A helical minibinder against a bacterial C_GCAxxG_C_C family protein

The surface that the binder covers on this bacterial C_GCAxxG_C_C family protein is made of helical segments and the loops between them. It offers aromatic rings, exposed backbone groups and a cluster of acidic side chains, which the 74-residue minibinder faces with two helices.

Target sequence: MSDPIQLATDRFEQGYSCSQSLLTAFAPQFGLAEEFAIKITSPFGGGIARQGETCGAVTGALMVLGLKFGPNMGESNDTIYQLSQDFLCRFQEQHTFIKCKQLINFDLSQPDELIAAREANVFKQTCPLLVKTAAGIVQSMLVSRS

Starting binder sequence: SLDEAIDREIERRMRLLREEFRELQRELRENKKKGDRRRAREVQQLLRETSDMLEVLRQIRRAMRAAKAARENQ

Predicted starting complex, target first:
Amino acid sequence: MSDPIQLATDRFEQGYSCSQSLLTAFAPQFGLAEEFAIKITSPFGGGIARQGETCGAVTGALMVLGLKFGPNMGESNDTIYQLSQDFLCRFQEQHTFIKCKQLINFDLSQPDELIAAREANVFKQTCPLLVKTAAGIVQSMLVSRS
Amino acid sequence: SLDEAIDREIERRMRLLREEFRELQRELRENKKKGDRRRAREVQQLLRETSDMLEVLRQIRRAMRAAKAARENQ
Repeated sequence: MSDPIQLATDRFEQGYSCSQSLLTAFAPQFGLAEEFAIKITSPFGGGIARQGETCGAVTGALMVLGLKFGPNMGESNDTIYQLSQDFLCRFQEQHTFIKCKQLINFDLSQPDELIAAREANVFKQTCPLLVKTAAGIVQSMLVSRS
Repeated sequence: SLDEAIDREIERRMRLLREEFRELQRELRENKKKGDRRRAREVQQLLRETSDMLEVLRQIRRAMRAAKAARENQ
């Protein structure tokens, strides 16, 4: 019942941002309380605070990868960079882009486009697929590298 | 005015490109489900081209609105 991919999707449908949905679905497995996961992901919605930049499902997924595979104090970032590049490659194979404004084709930093995106129902029709893809890639990487 | 007419035409063109983009997104998902990798790559290229055209239109509209604002402040 509580597979992390479905949990992330459910959280997004409950109104959490893409980034909150991703991190909260995985964070307890790795010792991060959901309350803190909500807070640290909150700026990344709407492509980083509605700036149309990197999709929140991507930033949230990268935070999960950092929690599990990130370096300890004094260790190099080389491994986590390689894992992150692999995630980005797999995500782009499915969805072509990583920026919010390219993925949904609305620039949320422009007030008239934010209104148009809501009217087009893009947050119900496109963004859930992005969350599901990001969560699926993360889960795949967790299984294959454990 | 001419500024307003051009702005409306840009918005109309952006709407058409967004519709095309959504159709391409649906096609990409179907091609991935069918395992048609060659067509999927072709559709991805079309998505990039459509996205680029939308960004160009967005930048043109932004520049025109800035120029209009500058003229009205003289």

Every structure and binding outcome here comes from computation, not experiment. Each round makes substitutions in the parent, the best binder so far, and is compared with it.

Round 1. Q44L/R58Y alters helix 2, where Q44 hydrogen-bonds to the backbone of target Q92 and E93, and R58 lies against target D107 and pairs with E113. Predicted affinity is about the same, and the parent stays. L44 meets target T96, while Y58 touches target K101 and D107 and bonds to the N105 backbone. These gains may offset the losses, which include contacts from binder Q25 and R48.

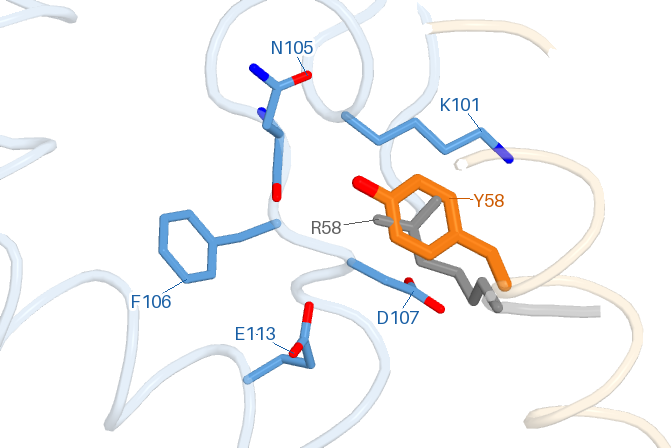
R58Y is shown with the old side chain in gray, the new one in orange, and target residues including K101, N105 and D107 in blue. Here and below, any dashes link polar atoms that lie close in one sampled model; the discussion ignores those that don't recur across predictions.

Round 2. R22Q/R48I replaces R22 of helix 1, which grazes target F106 and A120, and R48 of helix 2, which rests on target T96 and F97. The pair is computed to be neutral and is set aside. Q22 makes no lasting contact, while I48 keeps the arginine's partners, suggesting that nonpolar contact suffices there.

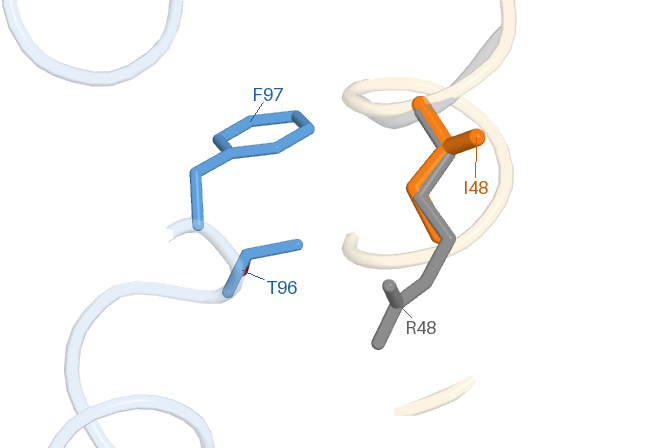
R48I appears beside target T96 and F97.

Round 3. R18Y/R48L changes R48 again, along with R18 of helix 1, which bonds to the target's N105 backbone, lies against F106 and forms a salt bridge with E113. Predicted binding is weaker. No reliable model of the complex emerges, so the cause remains open.

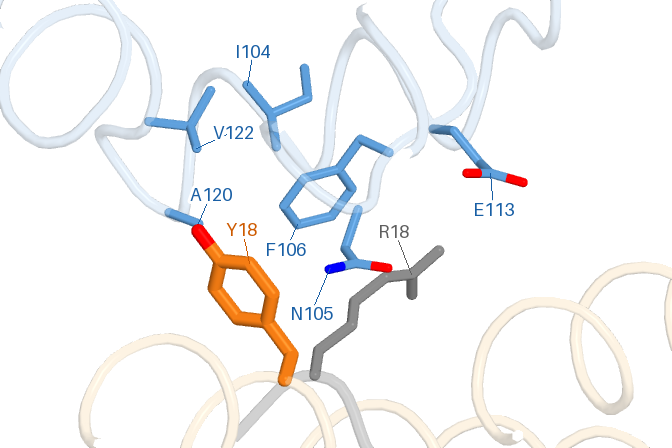
R18Y is drawn with target residues including N105, F106 and E113.

Round 4. R61K exchanges the helix 2 arginine that pairs with target D112. Predicted affinity is essentially unchanged, and R61 stays. Lysine forms the same salt bridge, so either cation seems to serve.

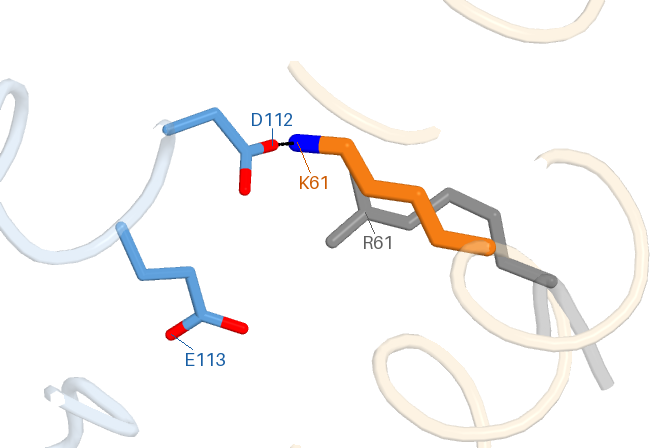
R61K is shown with target D112 and E113.

Round 5. F21I/R58K replaces the helix 1 ring that lies against target F97 and N105, and the arginine at target D107 and E113. The variant is predicted to bind worse. I21 retains only target N105, and K58 only target E113. Loss of the aromatic pairing is a plausible cause, but the substitutions are not tested separately.

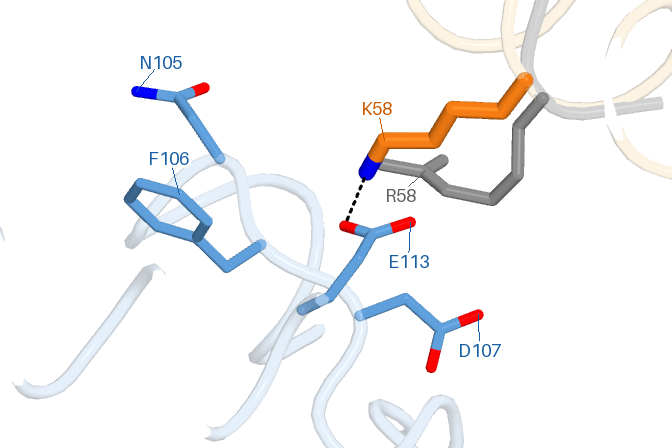
R58K appears with target N105, F106, D107 and E113.

Round 6. L47Y puts a tyrosine where a helix 2 leucine touches target F97. The substitution is computed to be unfavorable. The binder cannot be placed with confidence, leaving no contacts to explain the result.

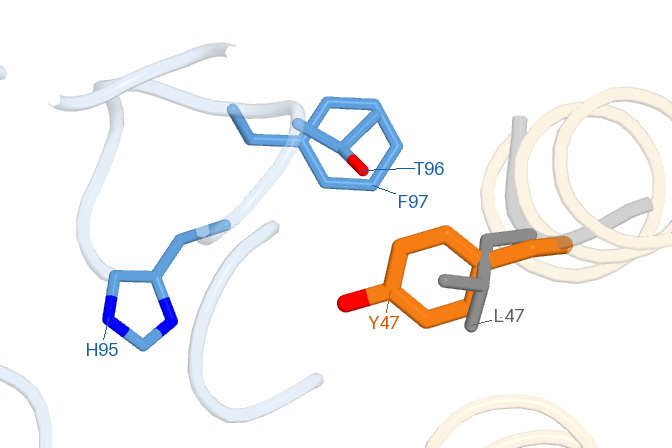
L47Y is drawn near target H95, T96 and F97.

Round 7. R18V/S51L replaces the arginine spanning target N105, F106 and E113, and a helix 2 serine resting against target F97. Predicted affinity is far lower, and the binding geometry is uncertain. Neither new side chain can hydrogen-bond, which may matter beside polar target groups, but either substitution could be responsible.

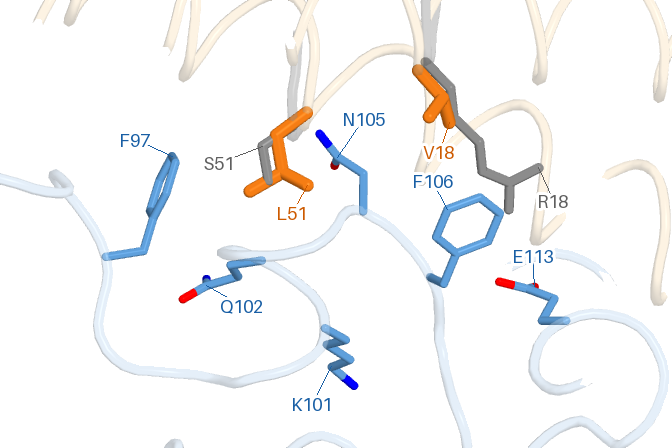
R18V/S51L is shown with target residues including F97, Q102, N105 and E113.

Round 8. Q25V/L47Y revisits the leucine at target F97 and replaces Q25 of helix 1, which bonds to the backbone of target L103. Predicted binding is comparable, and neither substitution is kept. Y47 touches target F97, while V25 has no stable partner. Binder M14 gains target E113, but binder F21 loses its contacts and K32 its hydrogen bond. These shifts do not explain why tyrosine is tolerated here.

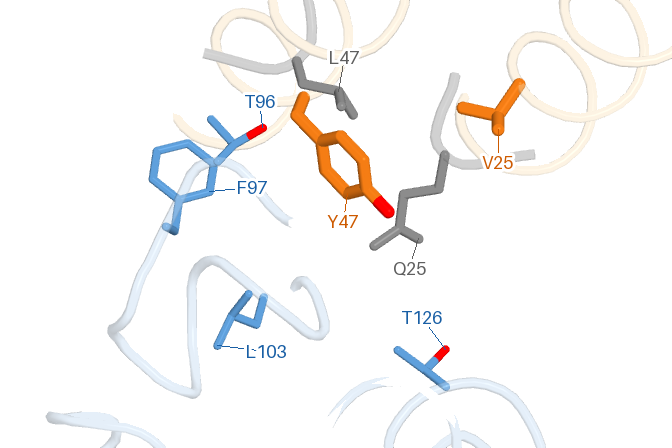
Q25V/L47Y appears with target T96, F97, L103 and T126.

Round 9. R18Q/R58L removes the arginines that pair with target E113. The variant is predicted to bind far worse, and yields no dependable bound structure. Leaving the glutamate without a positive partner may be costly, though the share of each substitution is unknown.

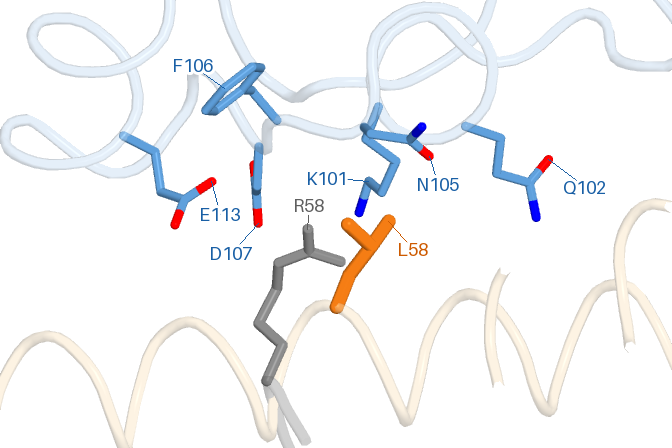
R58L is drawn with target residues including K101, D107 and E113.

Round 10. R61H/R62Q replaces the helix 2 arginines paired with target D112 and D107, respectively. Predicted affinity holds roughly level, and the parent stays. H61 has no persistent contact, Q62 meets target Q110, and binder R58 leaves target D107. The lost salt bridges appear to contribute little.

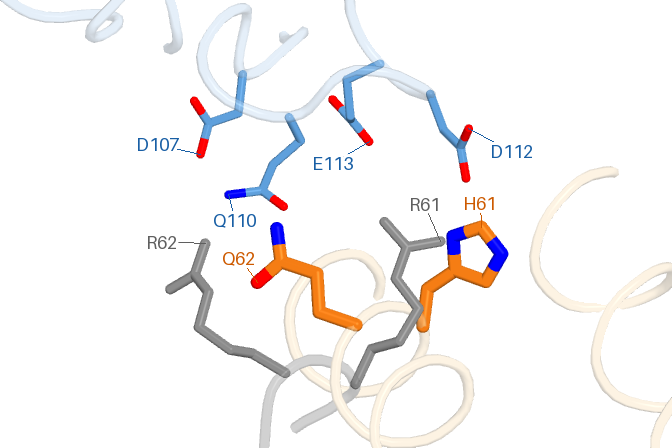
R61H/R62Q is shown with target D107, Q110, D112 and E113.

Round 11. R22L returns to the arginine that skims target F106 and A120. It is expected to leave affinity much as it is, and is not adopted. Leucine only brushes target T126, consistent with a peripheral position.

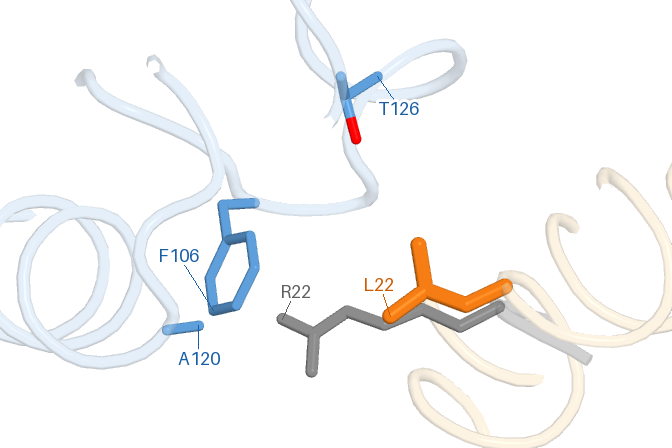
R22L appears near target F106, A120 and T126.

Round 12. E11F/S51D changes a helix 1 glutamate with no regular target partner and the serine beside target F97. Predicted binding is stronger, and this variant becomes the parent. F11 lies across target D112, E113 and A116, while D51 keeps target F97 and hydrogen-bonds to Q102. Binder R65 also gains a bond to target Q110. Trading a negative charge for a ring near the acidic cluster may help, as may the aspartate's hydrogen bond, but neither effect is isolated.

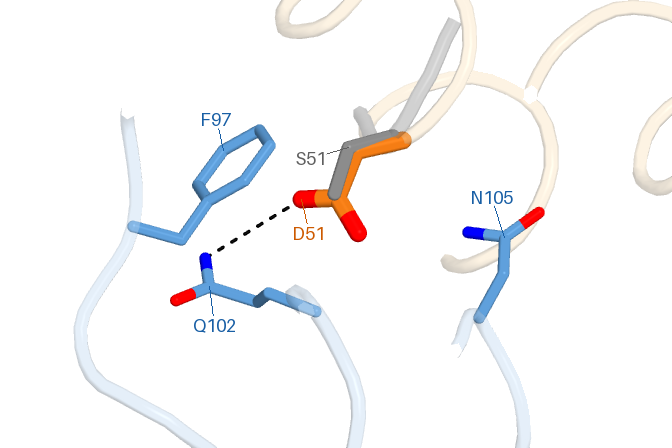
S51D is drawn with target F97, Q102 and N105.

Round 13. R61K is repeated in the new parent, where R61 still pairs with target D112. Predicted affinity hardly moves, so arginine remains. K61 bridges to target D112 and E113, while binder F11 loses touch with both, perhaps an even exchange.

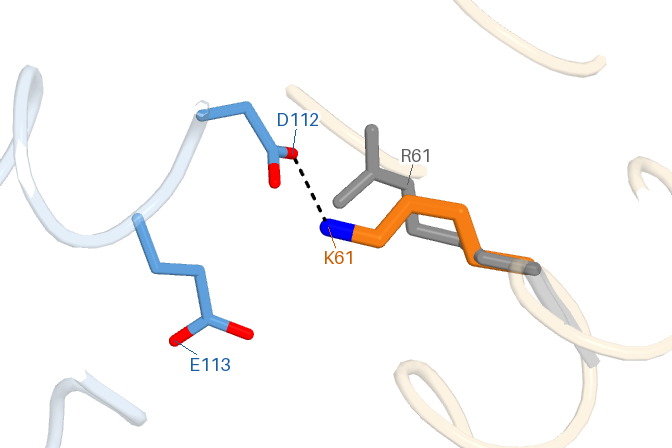
R61K appears beside target D112 and E113.

Round 14. R18N shortens the side chain that engages target N105, F106 and E113. The substitution is computed to be favorable and is carried forward. N18 gives up the salt bridge but keeps target F106 and the N105 backbone bond, adding a bond to the N105 side chain. Binder M14 meets target E113, and binder R15 takes over target A116 from binder F11. A short amide probably suits the geometry of this loop. The longer glutamine of round 9 came with R58L in another parent, so it offers no direct comparison.

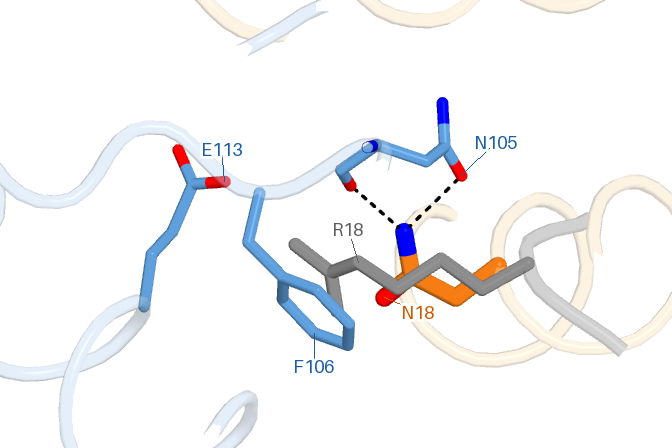
R18N is shown with target N105, F106 and E113.

Round 15. L47W introduces an indole in place of the leucine touching target F97. It is expected to reduce affinity sharply. No trustworthy placement is found, but together with the mixed results for tyrosine, this suggests limited room for a large ring.

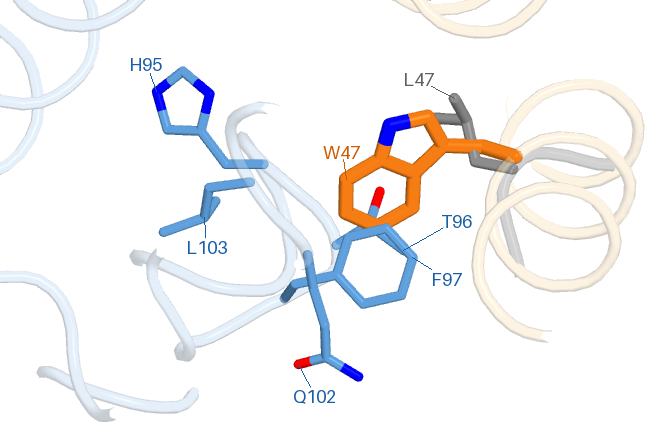
L47W, overlaid on the parent's pose, is drawn with target residues including T96, F97 and L103.

Round 16. K32Q replaces a helix 1 lysine that bonds to the backbone of target E93 and leans on Q94. Predicted affinity is higher, and Q32 joins the parent. Glutamine hydrogen-bonds to the backbone of both target residues, so a neutral amide seems the better match for these peptide groups.

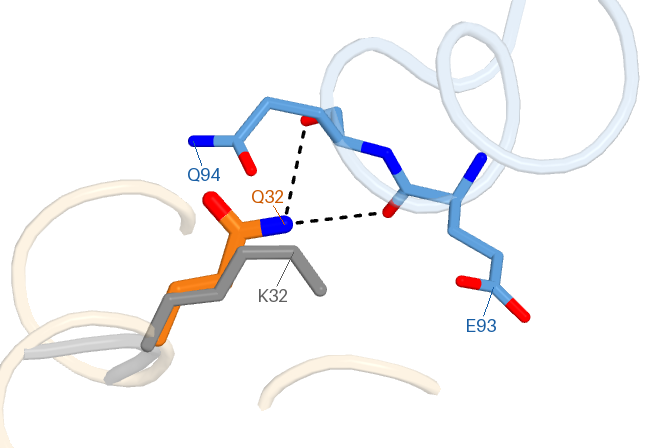
K32Q appears with target E93 and Q94.

Round 17. V43I/L54V alters helix 2, where V43 has no sustained target contact and L54 rests against target N105. The variant is predicted to bind better, and both substitutions are kept. I43 still lacks a partner and V54 only grazes target N105, so the contacts do not account for the gain.

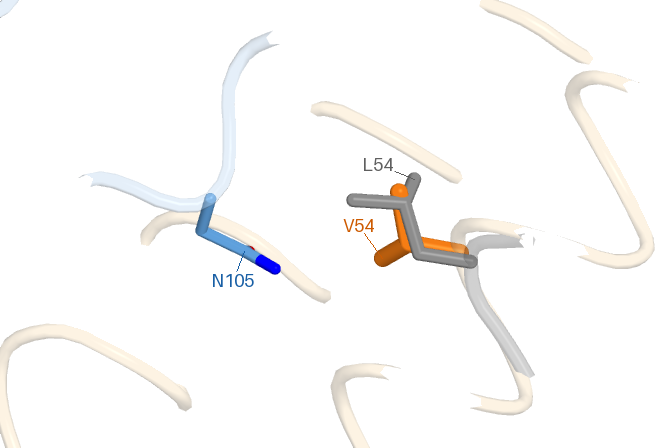
L54V is shown beside target N105.

The best design carries E11F/N18 in helix 1 alongside Q32, and I43, D51 and V54 in helix 2; in full, it is E11F/R18N/K32Q/V43I/S51D/L54V. It is predicted to bind far better than the starting binder, with a confidently modelled interface.

Final binder sequence: SLDEAIDREIFRRMRLLNEEFRELQRELRENQKKGDRRRAREIQQLLRETDDMVEVLRQIRRAMRAAKAARENQ

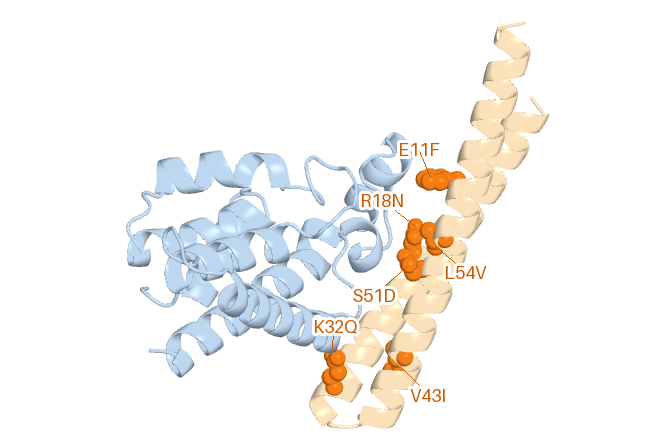
The final complex is shown with the target in pale blue, the binder in pale orange and the substituted side chains as orange spheres.

The predictions favor a binder that surrounds target F97 with F21, L47, D51 and the nonpolar part of residue 48. Around this center they favor well-placed hydrogen-bonding groups: asparagine at 18 for target N105, and glutamine at 32 for the backbone of target E93 and Q94. Aspartate at 51, facing target Q102, and phenylalanine at 11, over the acidic cluster, are supported only as a pair, as are I43 and V54.

Binder R58 and R61 complement target E113 and D112, although individual salt bridges appear replaceable, and position 22 matters little. The predictions argue against bulky rings at 47, especially tryptophan. On evidence from paired substitutions alone, they also discourage hydrophobic residues at 18 or 51, loss of the ring at 21, and removal of the positive charges at 18 and 58 together.